# Learning What Thioredoxin Asks of an Antibody

The target is thioredoxin, a bacterial protein: MIIELTKENFDREVLDARIPAMVDFWAAWCGPCRMIMSIIDELSVEYEGRVKIGKLNVDENRDIAIKYEIMSIPTLKFFKEGKVVDEIVGLVSKDVLKKKLEGMIGV

The starting antibody, heavy chain then light chain, each numbered sequentially from its own first residue: VH: EVQLQQSGAELVRAGSSVKMSCKASGYDFDDYYINWVKQRPGQGLEWIGYILPLNGITKYNEKFKGKTTLTVDKSSSTAYMQLRSLTSEDSAVYFCARRPLFTDSGALQYWGQGTTLTVSS VL: DIQMTQTTSSLSASLGDRVTISCRASQDLYNRLNWYQQKPDGTVSLLIYYASKLQSGVPSRFSGSGSGTDYSLTISNLEQEDIATYFCQQFIYYRATFGGGTKLEIK

Computed backbone of the complex, before any changes:
Amino acid sequence: MIIELTKENFDREVLDARIPAMVDFWAAWCGPCRMIMSIIDELSVEYEGRVKIGKLNVDENRDIAIKYEIMSIPTLKFFKEGKVVDEIVGLVSKDVLKKKLEGMIGV
Amino acid sequence: EVQLQQSGAELVRAGSSVKMSCKASGYDFDDYYINWVKQRPGQGLEWIGYILPLNGITKYNEKFKGKTTLTVDKSSSTAYMQLRSLTSEDSAVYFCARRPLFTDSGALQYWGQGTTLTVSS
Amino acid sequence: DIQMTQTTSSLSASLGDRVTISCRASQDLYNRLNWYQQKPDGTVSLLIYYASKLQSGVPSRFSGSGSGTDYSLTISNLEQEDIATYFCQQFIYYRATFGGGTKLEIK
């Protein structure tokens, strides 16, 4: 299940999470963002309970997007223990995303 | 219409500093990154760094860190680039260029006309 | 850093020709590649963004193609005004990198 992230819930859902999190930074005008969203939907089912998966609209949440230095979209930021530990910029394959997620679940 | 108007050509001595300007008009200055690009004859285009006027955040190409300072004056919608400890290798045309706050491509949509810097010994 | 290579530094063609300019990256750009035209007077303008999208106001005889590490700019009906130097550029991971440029001349 993909969590709709906003400035109101970001800290609770991502920074205070006890499991790793992946955040998809997107915008409605971004075609590649829609393509990667279908992959992220599949992964949200596959990694339920092991990784929190959320999305954040950069136009509606500019301050958070700027704080995490989002410039190119889509961008995926990977969080562990309240800190960014990795990122992917642009459209990538499901296999690339799965490798990143498996790495976060490990040590 | 979007315009980036750069200051005029500079002739300066080696060892000194120079500060050039990029005046923006036709858009909300705060909401767009200003990038700076160096072009020496025969060497192509080289990215220097950017500044976001909204909050003053900068990022520099490591090659130019220590050489370059990027600043803005929001009241005049003007971005500045200072180069210090000038050598002949700093002789080039310097461009400013604008990029949106968020982008799917990273493209520099609008460019200034360039400022020619000549460093004499 | 991502290295951008334009192996052809200079190209001559006749008016009306179809011209293709190549650009290679040292790693997958995921279509985050842009093309710029620099006229002889030094003026730089954006032609193509995101590998294949035409910038507003650019003639339709310009097109971009490619994926992964290999990208091309095509001019389908060369005109006198197309005398310029053409640069590819990527912007991934907070940094821009340009190709060395390809100078186009009319025979």
């Amino acid at each position: 299940m993909i969590i709709e992230l906003t400035k109101e819930n970001f800290d609770r859902e991502v920074l205070d999470a006890r499991i790793p999190a992946m955040v998809d930074f997107w915008a409605a005008w971004c075609g590649p963002c829609r393509m990667i969203m279908s992959i992220i939907d599949e992964l949200s089912v596959e990694y339920e309970g092991r990784v929190k998966i959320g999305k954040l609209n950069v136009d509606e949440n500019r301050d958070i997007a700027i704080k995490y230095e989002i410039m190119s979209i889509p961008t995926l930021k990977f969080f562990k223990e309240g800190k960014v530990v990795d990122e992917i910029v642009g459209l990538v394959s499901k296999d690339v995303l799965k490798k990143k997620l498996e790495g976060m679940i490990g040590v | 219409e979007v315009q980036l108007q750069q200051s005029g050509a500079e002739l300066v001595r080696a060892g000194s500093s120079v500060k050039m300007s990029c005046k923006a008009s036709g858009y909300d200055f705060d909401d767009y990154y200003i990038n700076w690009v160096k072009q020496r004859p025969g060497q192509g285009l080289e990215w220097i760094g950017y500044i976001l006027p909204l909050n003053g955040i900068t990022k520099y190409n490591e090659k130019f860190k220590g050489k370059t300072t990027l600043t803005v004056d929001k009241s005049s919608s003007t971005a500045y680039m200072q180069l210090r400890s000038l050598t002949s290798e700093d002789s080039a045309v310097y461009f400013c260029a604008r990029r949106p706050l968020f982008t799917d491509s990273g493209a520099l949509q609008y460019w200034g006309q360039g400022t020619t810097l000549t460093v004499s010994s | 850093d991502i290295q951008m290579t334009q192996t052809t530094s200079s190209l001559s063609a006749s008016l009306g020709d179809r011209v293709t300019i190549s650009c290679r990256a040292s790693q997958d750009l995921y279509n985050r590649l842009n093309w710029y035209q620099q006229k002889p007077d030094g003026t730089v303008s954006l032609l193509i963004y995101y590998a294949s999208k035409l910038q507003s106001g650019v003639p339709s005889r310009f097109s971009g193609s490619g994926s992964g590490t290999d990208y091309s700019l095509t001019i389908s009906n060369l005109e006198q005004e197309d005398i310029a130097t053409y640069f590819c550029q990527q912007f991934i991971y907070y940094r821009a990198t340009f190709g060395g440029g390809t100078k186009l001349e009319i025979k």

Every structure and every outcome described here is computed; nothing has been measured in a laboratory.

## 1. Heavy-chain L101G

Residue 101 lies in CDR-H3, the third heavy-chain loop. The replacement L101G removes its greasy side chain altogether. How much does one leucine matter here?

Result: the mutant ranks far worse in the prediction, and the starting design remains the current lead. In the lead, heavy-chain L101 rests against I66 of the target. With glycine, the loop position no longer has a reliable modelled placement. The likely reason is that glycine offers no hydrophobic surface to meet the isoleucine.

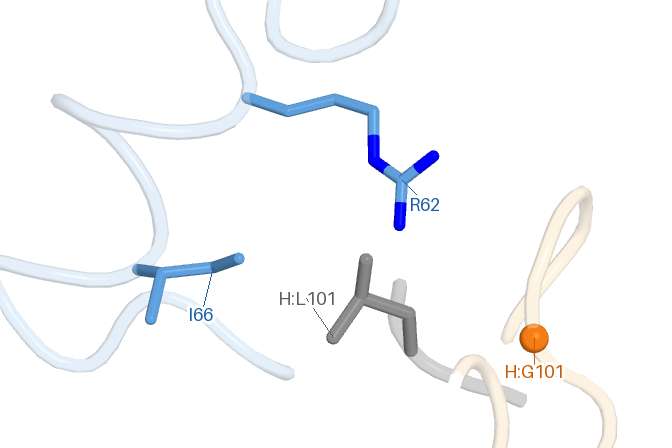
Heavy-chain L101G laid onto the earlier design's pose, with the old side chain in gray, the new residue in orange and the target's R62 and I66 in blue. The close-ups each come from a single predicted structure, whose polar contacts are dashed; the text follows the consensus of the predictions, so the two can differ.

## 2. Heavy-chain L101I

The same CDR-H3 position now receives L101I, an isomer of leucine with its branch one carbon closer to the backbone. Is an equally hydrophobic side chain an equal substitute?

Result: this mutant is predicted to bind worse, though the drop is smaller than with glycine, and the lead is unchanged. Heavy-chain I101 still meets the target's I66, just as leucine does. Elsewhere, light-chain Y30 loses its contact with the target's V92. The contact at position 101 itself doesn't explain the result; a difference in side-chain shape may contribute.

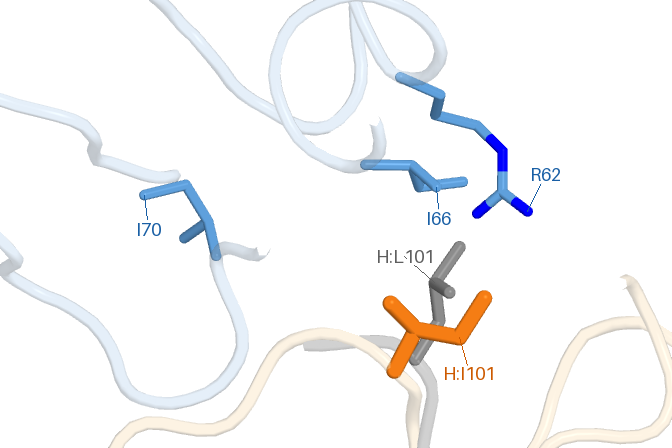
Heavy-chain L101I beside the target's R62, I66 and I70.

## 3. Heavy-chain T103K with light-chain Y50F

Two replacements arrive together. In CDR-H3, T103K exchanges a small polar residue for a long, positively charged one. In CDR-L2, Y50F takes the hydroxyl off a tyrosine. Can the interface absorb both?

Result: the pair is strongly deleterious in the prediction, so neither replacement is kept. Heavy-chain T103 pairs backbone to backbone with the target's M71 and I73, while light-chain Y50 lies against P32. In the mutant neither position is reliably placed. Lysine's bulk and charge may disturb the backbone pairing, but this trial can't divide the blame between the two.

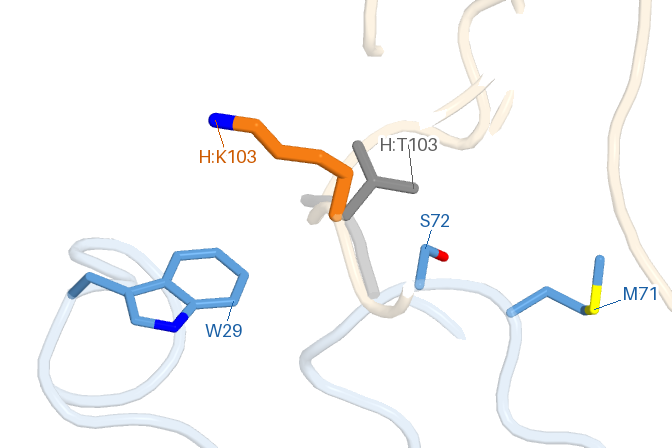
Heavy-chain T103K near the target's W29, M71 and S72.

## 4. Light-chain R32I

In CDR-L1, R32I trades a long, charged arginine for a compact hydrophobic residue. What happens when the charge disappears?

Result: the replacement is predicted to be neutral, and the lead stays as it is. The arginine side chain hydrogen-bonds to S72 and to the backbone of I73, and also lies against V89, all on the target. Isoleucine keeps only light contact with S72, V89 and G90. Losing hydrogen bonds without a predicted penalty suggests that the arginine's polar contacts contribute little overall.

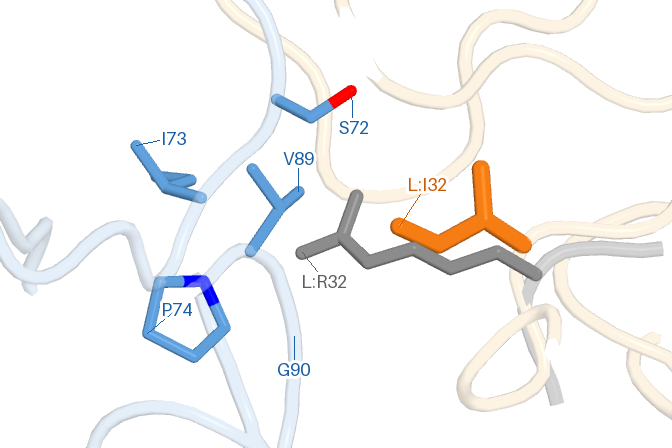
Light-chain R32I beside the target's S72, I73, P74, V89 and G90.

## 5. Heavy-chain K59R with heavy-chain L101V

K59R, in CDR-H2, swaps one positive charge for another. L101V, in CDR-H3, shortens a hydrophobic side chain. Do these two conservative replacements shift the balance?

Result: the prediction puts the mutant about level with the current lead, which stays in place. Heavy-chain K59 has no lasting contact with the target, and R59 manages only a slight one with E69. V101 still rests on I66, where F102 now joins it. The backbone of light-chain I92 gains a hydrogen bond to S72, but light-chain Y30 loses V92 and R32 loses its hydrogen bond to S72. These gains and losses may offset one another.

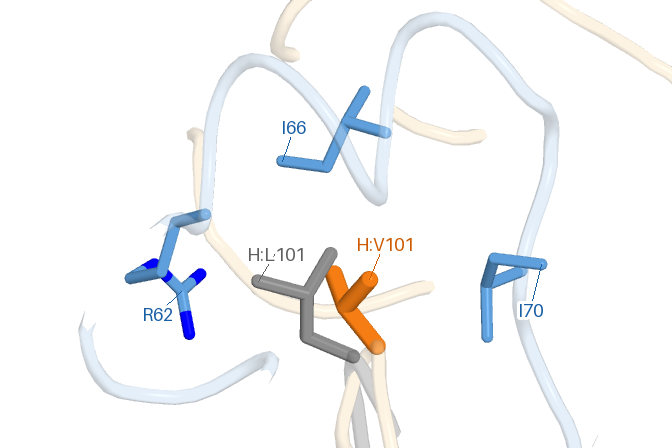
Heavy-chain L101V with the target's R62, I66 and I70.

## 6. Heavy-chain F102K

Next along CDR-H3, F102K replaces a large aromatic ring with a flexible, positively charged chain. Will the target accept a charge at this point?

Result: the mutant ranks much worse in the prediction, and the lead keeps its phenylalanine. Heavy-chain F102 touches W29, V58, A65 and I70 of the target, a largely hydrophobic group. Lysine has no dependable modelled placement there. A charged amine is probably a poor match for such greasy surroundings.

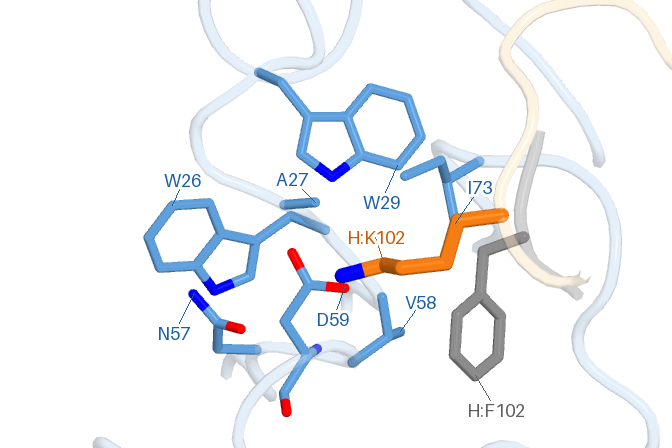
Heavy-chain F102K laid onto the earlier design's pose, with the target's W26, A27, W29, N57, V58, D59 and I73.

## 7. Light-chain Y94L

In CDR-L3, Y94L swaps an aromatic ring bearing a hydroxyl for a smaller, purely hydrophobic side chain. Is greasiness enough at this position?

Result: the replacement comes out behind in the prediction and is not adopted. Light-chain Y94 lies against the target's M71 and hydrogen-bonds to E87. Leucine keeps the methionine contact but cannot make that hydrogen bond, and neighboring light-chain Y93 also loses its contact with V89. The missing polar group is a plausible cause.

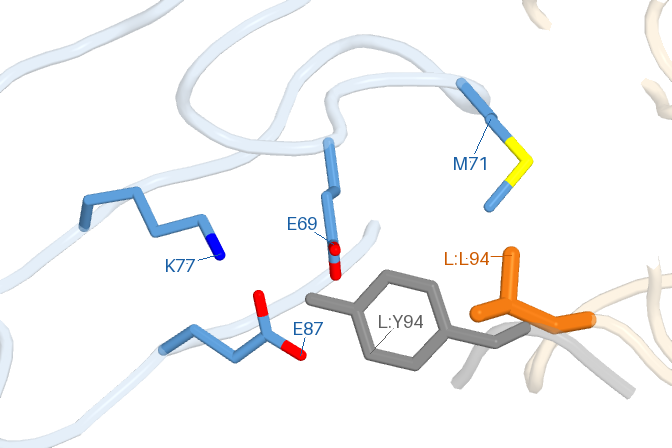
Light-chain Y94L beside the target's E69, M71, K77 and E87.

## 8. Heavy-chain I57R with light-chain I92L

I57R, in CDR-H2, turns a hydrophobic residue into a long, positively charged one. I92L, in CDR-L3, exchanges one hydrophobic isomer for the other. Neither original residue has a steady partner on the target. Can new side chains find one?

Result: the predicted effect is positive, and both replacements carry forward into a new lead. The heavy-chain R57 side chain hydrogen-bonds to the backbone of I66 and lies against E69, whose negative charge suits arginine. Light-chain L92 adds only slight contact with S72 and V89. The arginine gains more contact, but the two changes are not tested apart.

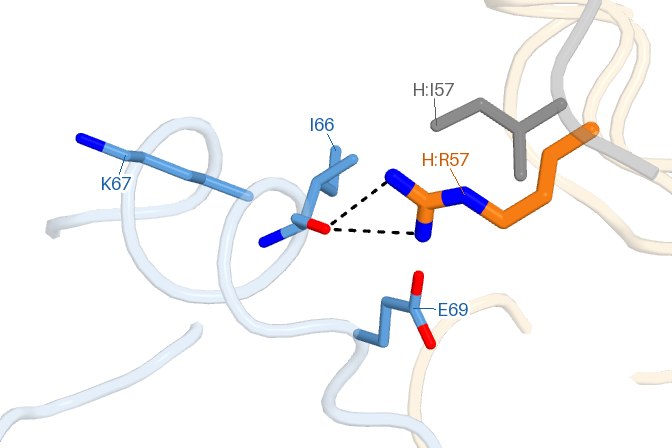
Heavy-chain I57R with the target's I66, K67 and E69.

## 9. Light-chain L92I with light-chain Y94F

Both replacements fall in CDR-L3. L92I restores the starting isoleucine, while Y94F keeps the aromatic ring and drops its hydroxyl. Does the current lead miss either feature?

Result: the mutant is predicted to bind worse, so L92 and Y94 both stay. Light-chain L92 touches S72 and V89 lightly, and I92 has no lasting contact with the target. F94 still rests on M71, as the tyrosine does. Losing the hydroxyl's polarity may hurt, but the pairing leaves each share unresolved.

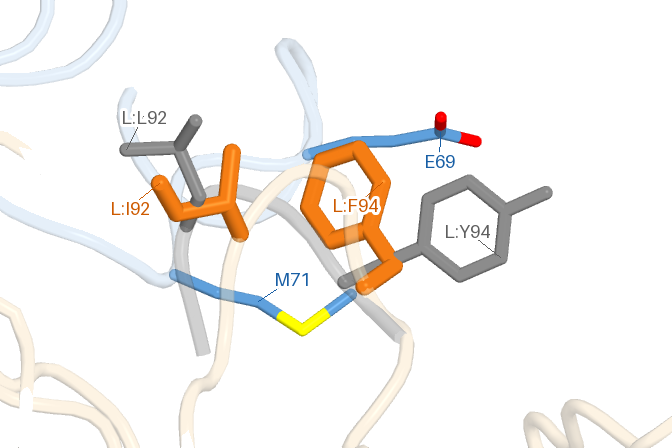
Light-chain Y94F and L92I, with the target's E69 and M71.

## 10. Heavy-chain N55E with heavy-chain R57P

Here CDR-H2 changes twice. N55E brings in a negative charge, and R57P replaces the lead's arginine with rigid, uncharged proline. Can the loop do without its positive charge?

Result: the pair ranks worse in the prediction, and the lead holds on to N55 and R57. Heavy-chain N55 grazes I66, a contact E55 does not keep. R57 hydrogen-bonds to the backbone of I66 and lies against E69, while P57 only brushes I66. Proline cannot replace arginine's charge or side-chain hydrogen bond, which may account for part of the loss.

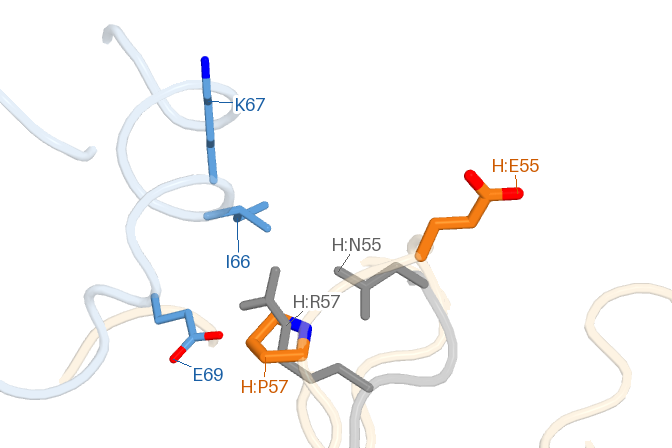
Heavy-chain R57P and N55E beside the target's I66, K67 and E69.

## 11. Heavy-chain Y50K with light-chain Y94F

Y50K, in heavy-chain CDR-H2, exchanges an aromatic ring for a charged chain. Y94F returns in light-chain CDR-L3, again removing a hydroxyl. How do the two fare together?

Result: the prediction places this mutant behind the current lead, which is unchanged. Heavy-chain Y50 rests on the target's M71, but K50 makes only faint contact with it. Light-chain F94 stays on M71. Heavy-chain R57 gains a salt bridge with E69 while giving up its hydrogen bond to the backbone of I66. Lysine is probably a weaker partner for methionine than an aromatic ring is, though the trial does not isolate that effect.

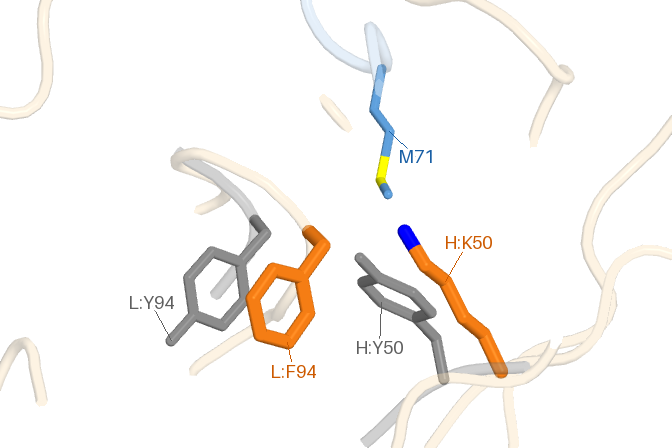
Light-chain Y94F and heavy-chain Y50K around the target's M71.

## 12. Heavy-chain D104L

In CDR-H3, D104L replaces a short, negatively charged residue with a larger hydrophobic one. What does the target prefer opposite this position?

Result: the mutant ranks far better in the prediction and becomes the current lead, carrying L104 forward. Heavy-chain D104 sits against W29, whereas L104 reaches W29, C30 and P32. The light chain also gains: the R32 side chain hydrogen-bonds to the backbone of P74, and F91 meets M71. A hydrophobic side chain likely suits this patch better than a charged carboxylate.

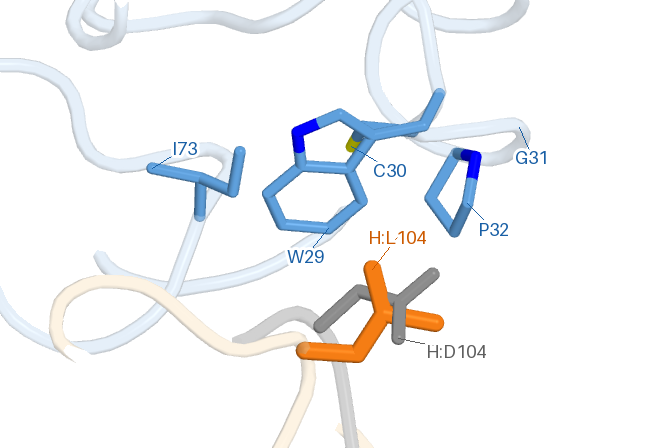
Heavy-chain D104L near the target's W29, C30, G31, P32 and I73.

## 13. Heavy-chain T103L

Position 103 of CDR-H3 is tested again, now by T103L alone. Leucine is larger than threonine and lacks its hydroxyl. If hydrophobic bulk works at 104, does it work next door?

Result: no; the replacement is strongly deleterious in the prediction, and T103 stays. Heavy-chain T103 pairs backbone to backbone with M71 and I73, and its side chain also hydrogen-bonds to the backbone of M71. L103 has no reliable modelled placement. Leucine's added size and lost polarity probably both count against it.

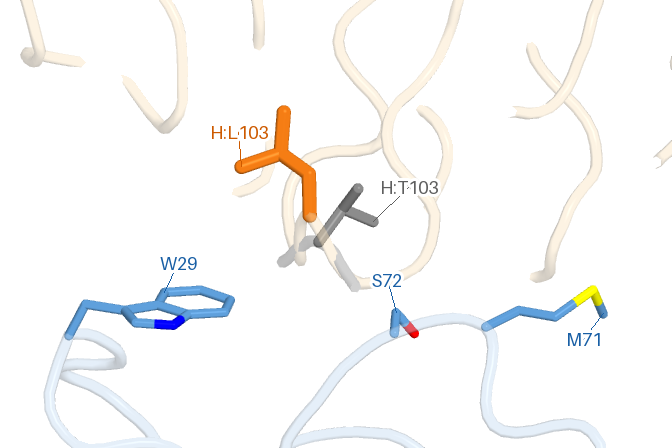
Heavy-chain T103L with the target's W29, M71 and S72.

## 14. Light-chain L92Y with light-chain Y93E

Two neighbors in CDR-L3 change together. L92Y introduces an aromatic ring, while Y93E removes one and adds a negative charge. Is this stretch of loop sensitive?

Result: the combined effect is predicted to be neutral, and the lead is not replaced. Light-chain L92 rests on V89, and Y93 on E87 and V89; neither new residue keeps a steady contact with the target. Light-chain R32 shifts its hydrogen bonding from S72 and the backbone of P74 to the backbone of V89. The lost contacts may matter little, or the two changes may offset each other.

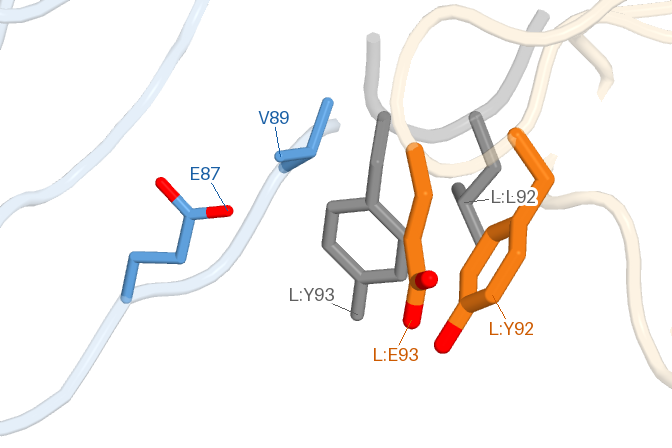
Light-chain Y93E and L92Y beside the target's E87 and V89.

## 15. Light-chain R32W with light-chain Y94F

In CDR-L1, R32W substitutes a bulky aromatic for arginine. In CDR-L3, Y94F appears once more. Can a large ring stand in for a long charged chain?

Result: the mutant ranks far worse in the prediction, and both original residues remain. The light-chain R32 side chain hydrogen-bonds to S72 and to the backbones of S72 and P74; W32 touches S72, V89 and G90 without those bonds. Y94 hydrogen-bonds to K77 and E87, while F94 keeps only M71. Tryptophan's bulk may be poorly tolerated, but the cause is shared between two changes.

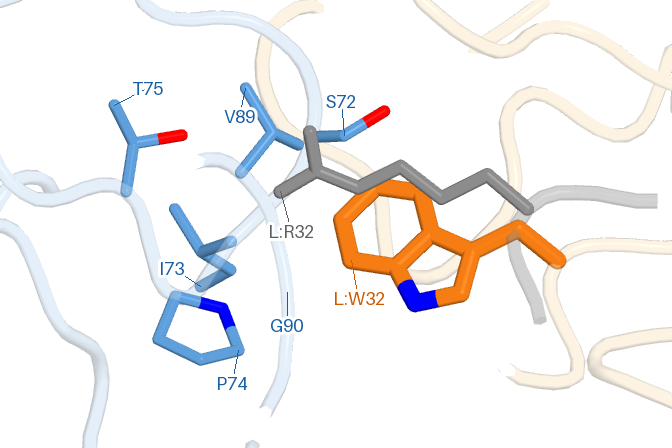
Light-chain R32W with the target's S72, I73, P74, T75, V89 and G90.

## 16. Heavy-chain T103S with light-chain R32L

T103S, in CDR-H3, trims a methyl group but keeps the hydroxyl. R32L, in CDR-L1, trades arginine for a mid-sized hydrophobic residue. What does this gentler pair do?

Result: the pair comes out ahead in the prediction, and both replacements join the new lead. Heavy-chain S103 preserves the backbone pairing with M71 and I73, although its side chain no longer bonds to the backbone of M71. Light-chain L32 gives up arginine's hydrogen bonds and touches S72 and V89 only lightly. The contacts show what is tolerated, not where the gain comes from.

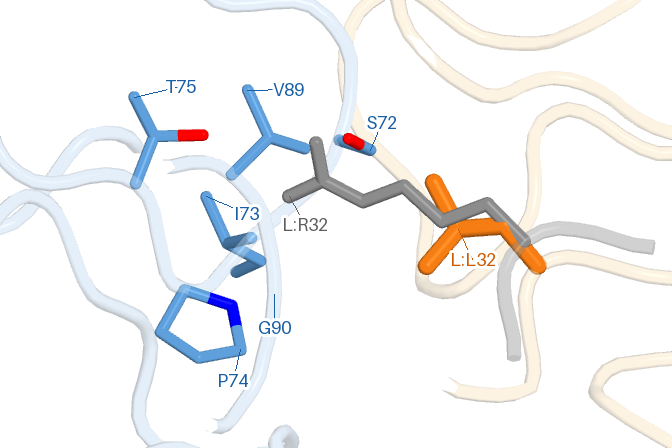
Light-chain R32L beside the target's S72, I73, P74, T75, V89 and G90.

## 17. Heavy-chain F102Y

Back in CDR-H3, F102Y retains the aromatic ring and adds a single hydroxyl. Is so small an addition acceptable?

Result: the predicted effect is strongly negative, and F102 stays. Heavy-chain Y102 still touches V58, A65 and I70 but loses W29, while light-chain L32 gains contact with V89. The extra polar group is probably unwelcome among these hydrophobic neighbors.

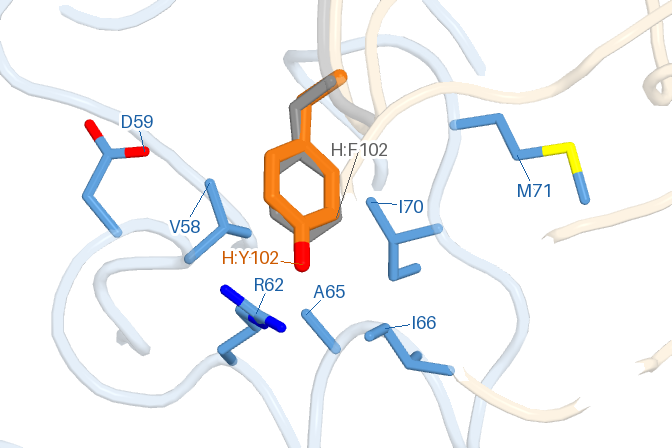
Heavy-chain F102Y with the target's V58, D59, R62, A65, I66, I70 and M71.

## 18. Heavy-chain R57K with heavy-chain S103Y

R57K, in CDR-H2, keeps the positive charge on a different side chain. S103Y, in CDR-H3, puts a large aromatic where the lead has a small serine. Does either position have room to vary?

Result: the mutant is predicted to bind far worse, and neither replacement is adopted. Heavy-chain R57 loses its contacts with I66 and E69, and S103 its backbone pairing with M71 and I73; neither new residue is reliably placed. Tyrosine's size is a likely problem at 103, though lysine's part remains unseparated.

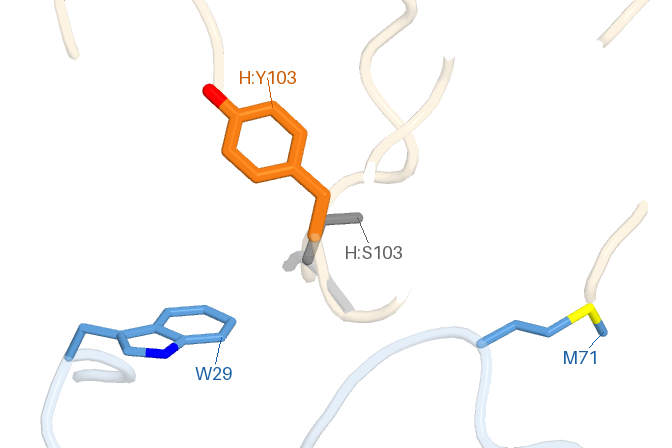
Heavy-chain S103Y near the target's W29 and M71.

## The design that emerges

The lead after the last trial is the best overall, predicted to rank far better than the start. It carries I57R, T103S and D104L in the heavy chain, and R32L and I92L in the light chain: VH: EVQLQQSGAELVRAGSSVKMSCKASGYDFDDYYINWVKQRPGQGLEWIGYILPLNGRTKYNEKFKGKTTLTVDKSSSTAYMQLRSLTSEDSAVYFCARRPLFSLSGALQYWGQGTTLTVSS VL: DIQMTQTTSSLSASLGDRVTISCRASQDLYNLLNWYQQKPDGTVSLLIYYASKLQSGVPSRFSGSGSGTDYSLTISNLEQEDIATYFCQQFLYYRATFGGGTKLEIK

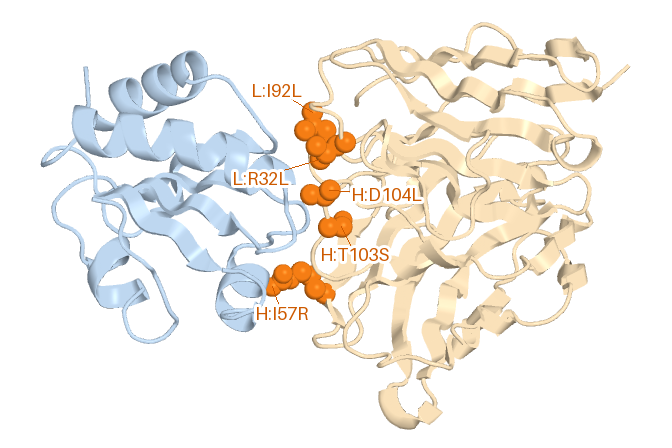
The whole final complex, with the target in pale blue, the binder in pale orange and the side chains that differ from the start shown as orange spheres.

## What this target wants from a binder

The predictions favor a heavy-chain CDR-H3 that is mostly hydrophobic, with one small polar residue in its midst. F102 should remain phenylalanine: it meets W29, V58, A65 and I70, and both lysine and tyrosine fail badly there. Position 101 needs a hydrophobic side chain against I66. Leucine is the safest choice, isoleucine is worse, and valine is level only when paired with K59R. At 104, leucine against W29, C30 and P32 is much preferred to aspartate.

Position 103 should stay small, so that its backbone can pair with M71 and I73. Threonine and serine both keep that pairing. Leucine alone is strongly unfavorable, and lysine and tyrosine also fail, though each was tested with a second change.

In CDR-H2, arginine at 57 suits the backbone of I66 and the negative charge of E69. Its benefit arrived alongside I92L, and the losses with proline and lysine also came in pairs, so this lesson is less certain. An aromatic at heavy-chain 50 appears useful against M71, with similar doubt.

On the light chain, tyrosine at 94 is favored. Leucine alone is worse, and phenylalanine appears only in losing pairs. Position 32 does not require arginine: isoleucine is neutral and leucine belongs to a winning pair, while tryptophan is best avoided. Leucine at 92 is acceptable, but its own contribution is unproven.

Some contacts persist in the final model without having been tested, including the salt bridge from heavy-chain D31 to R62 and the contacts of heavy-chain Y33 and light-chain F91 with M71. They are sensible to preserve, but their importance remains an open question.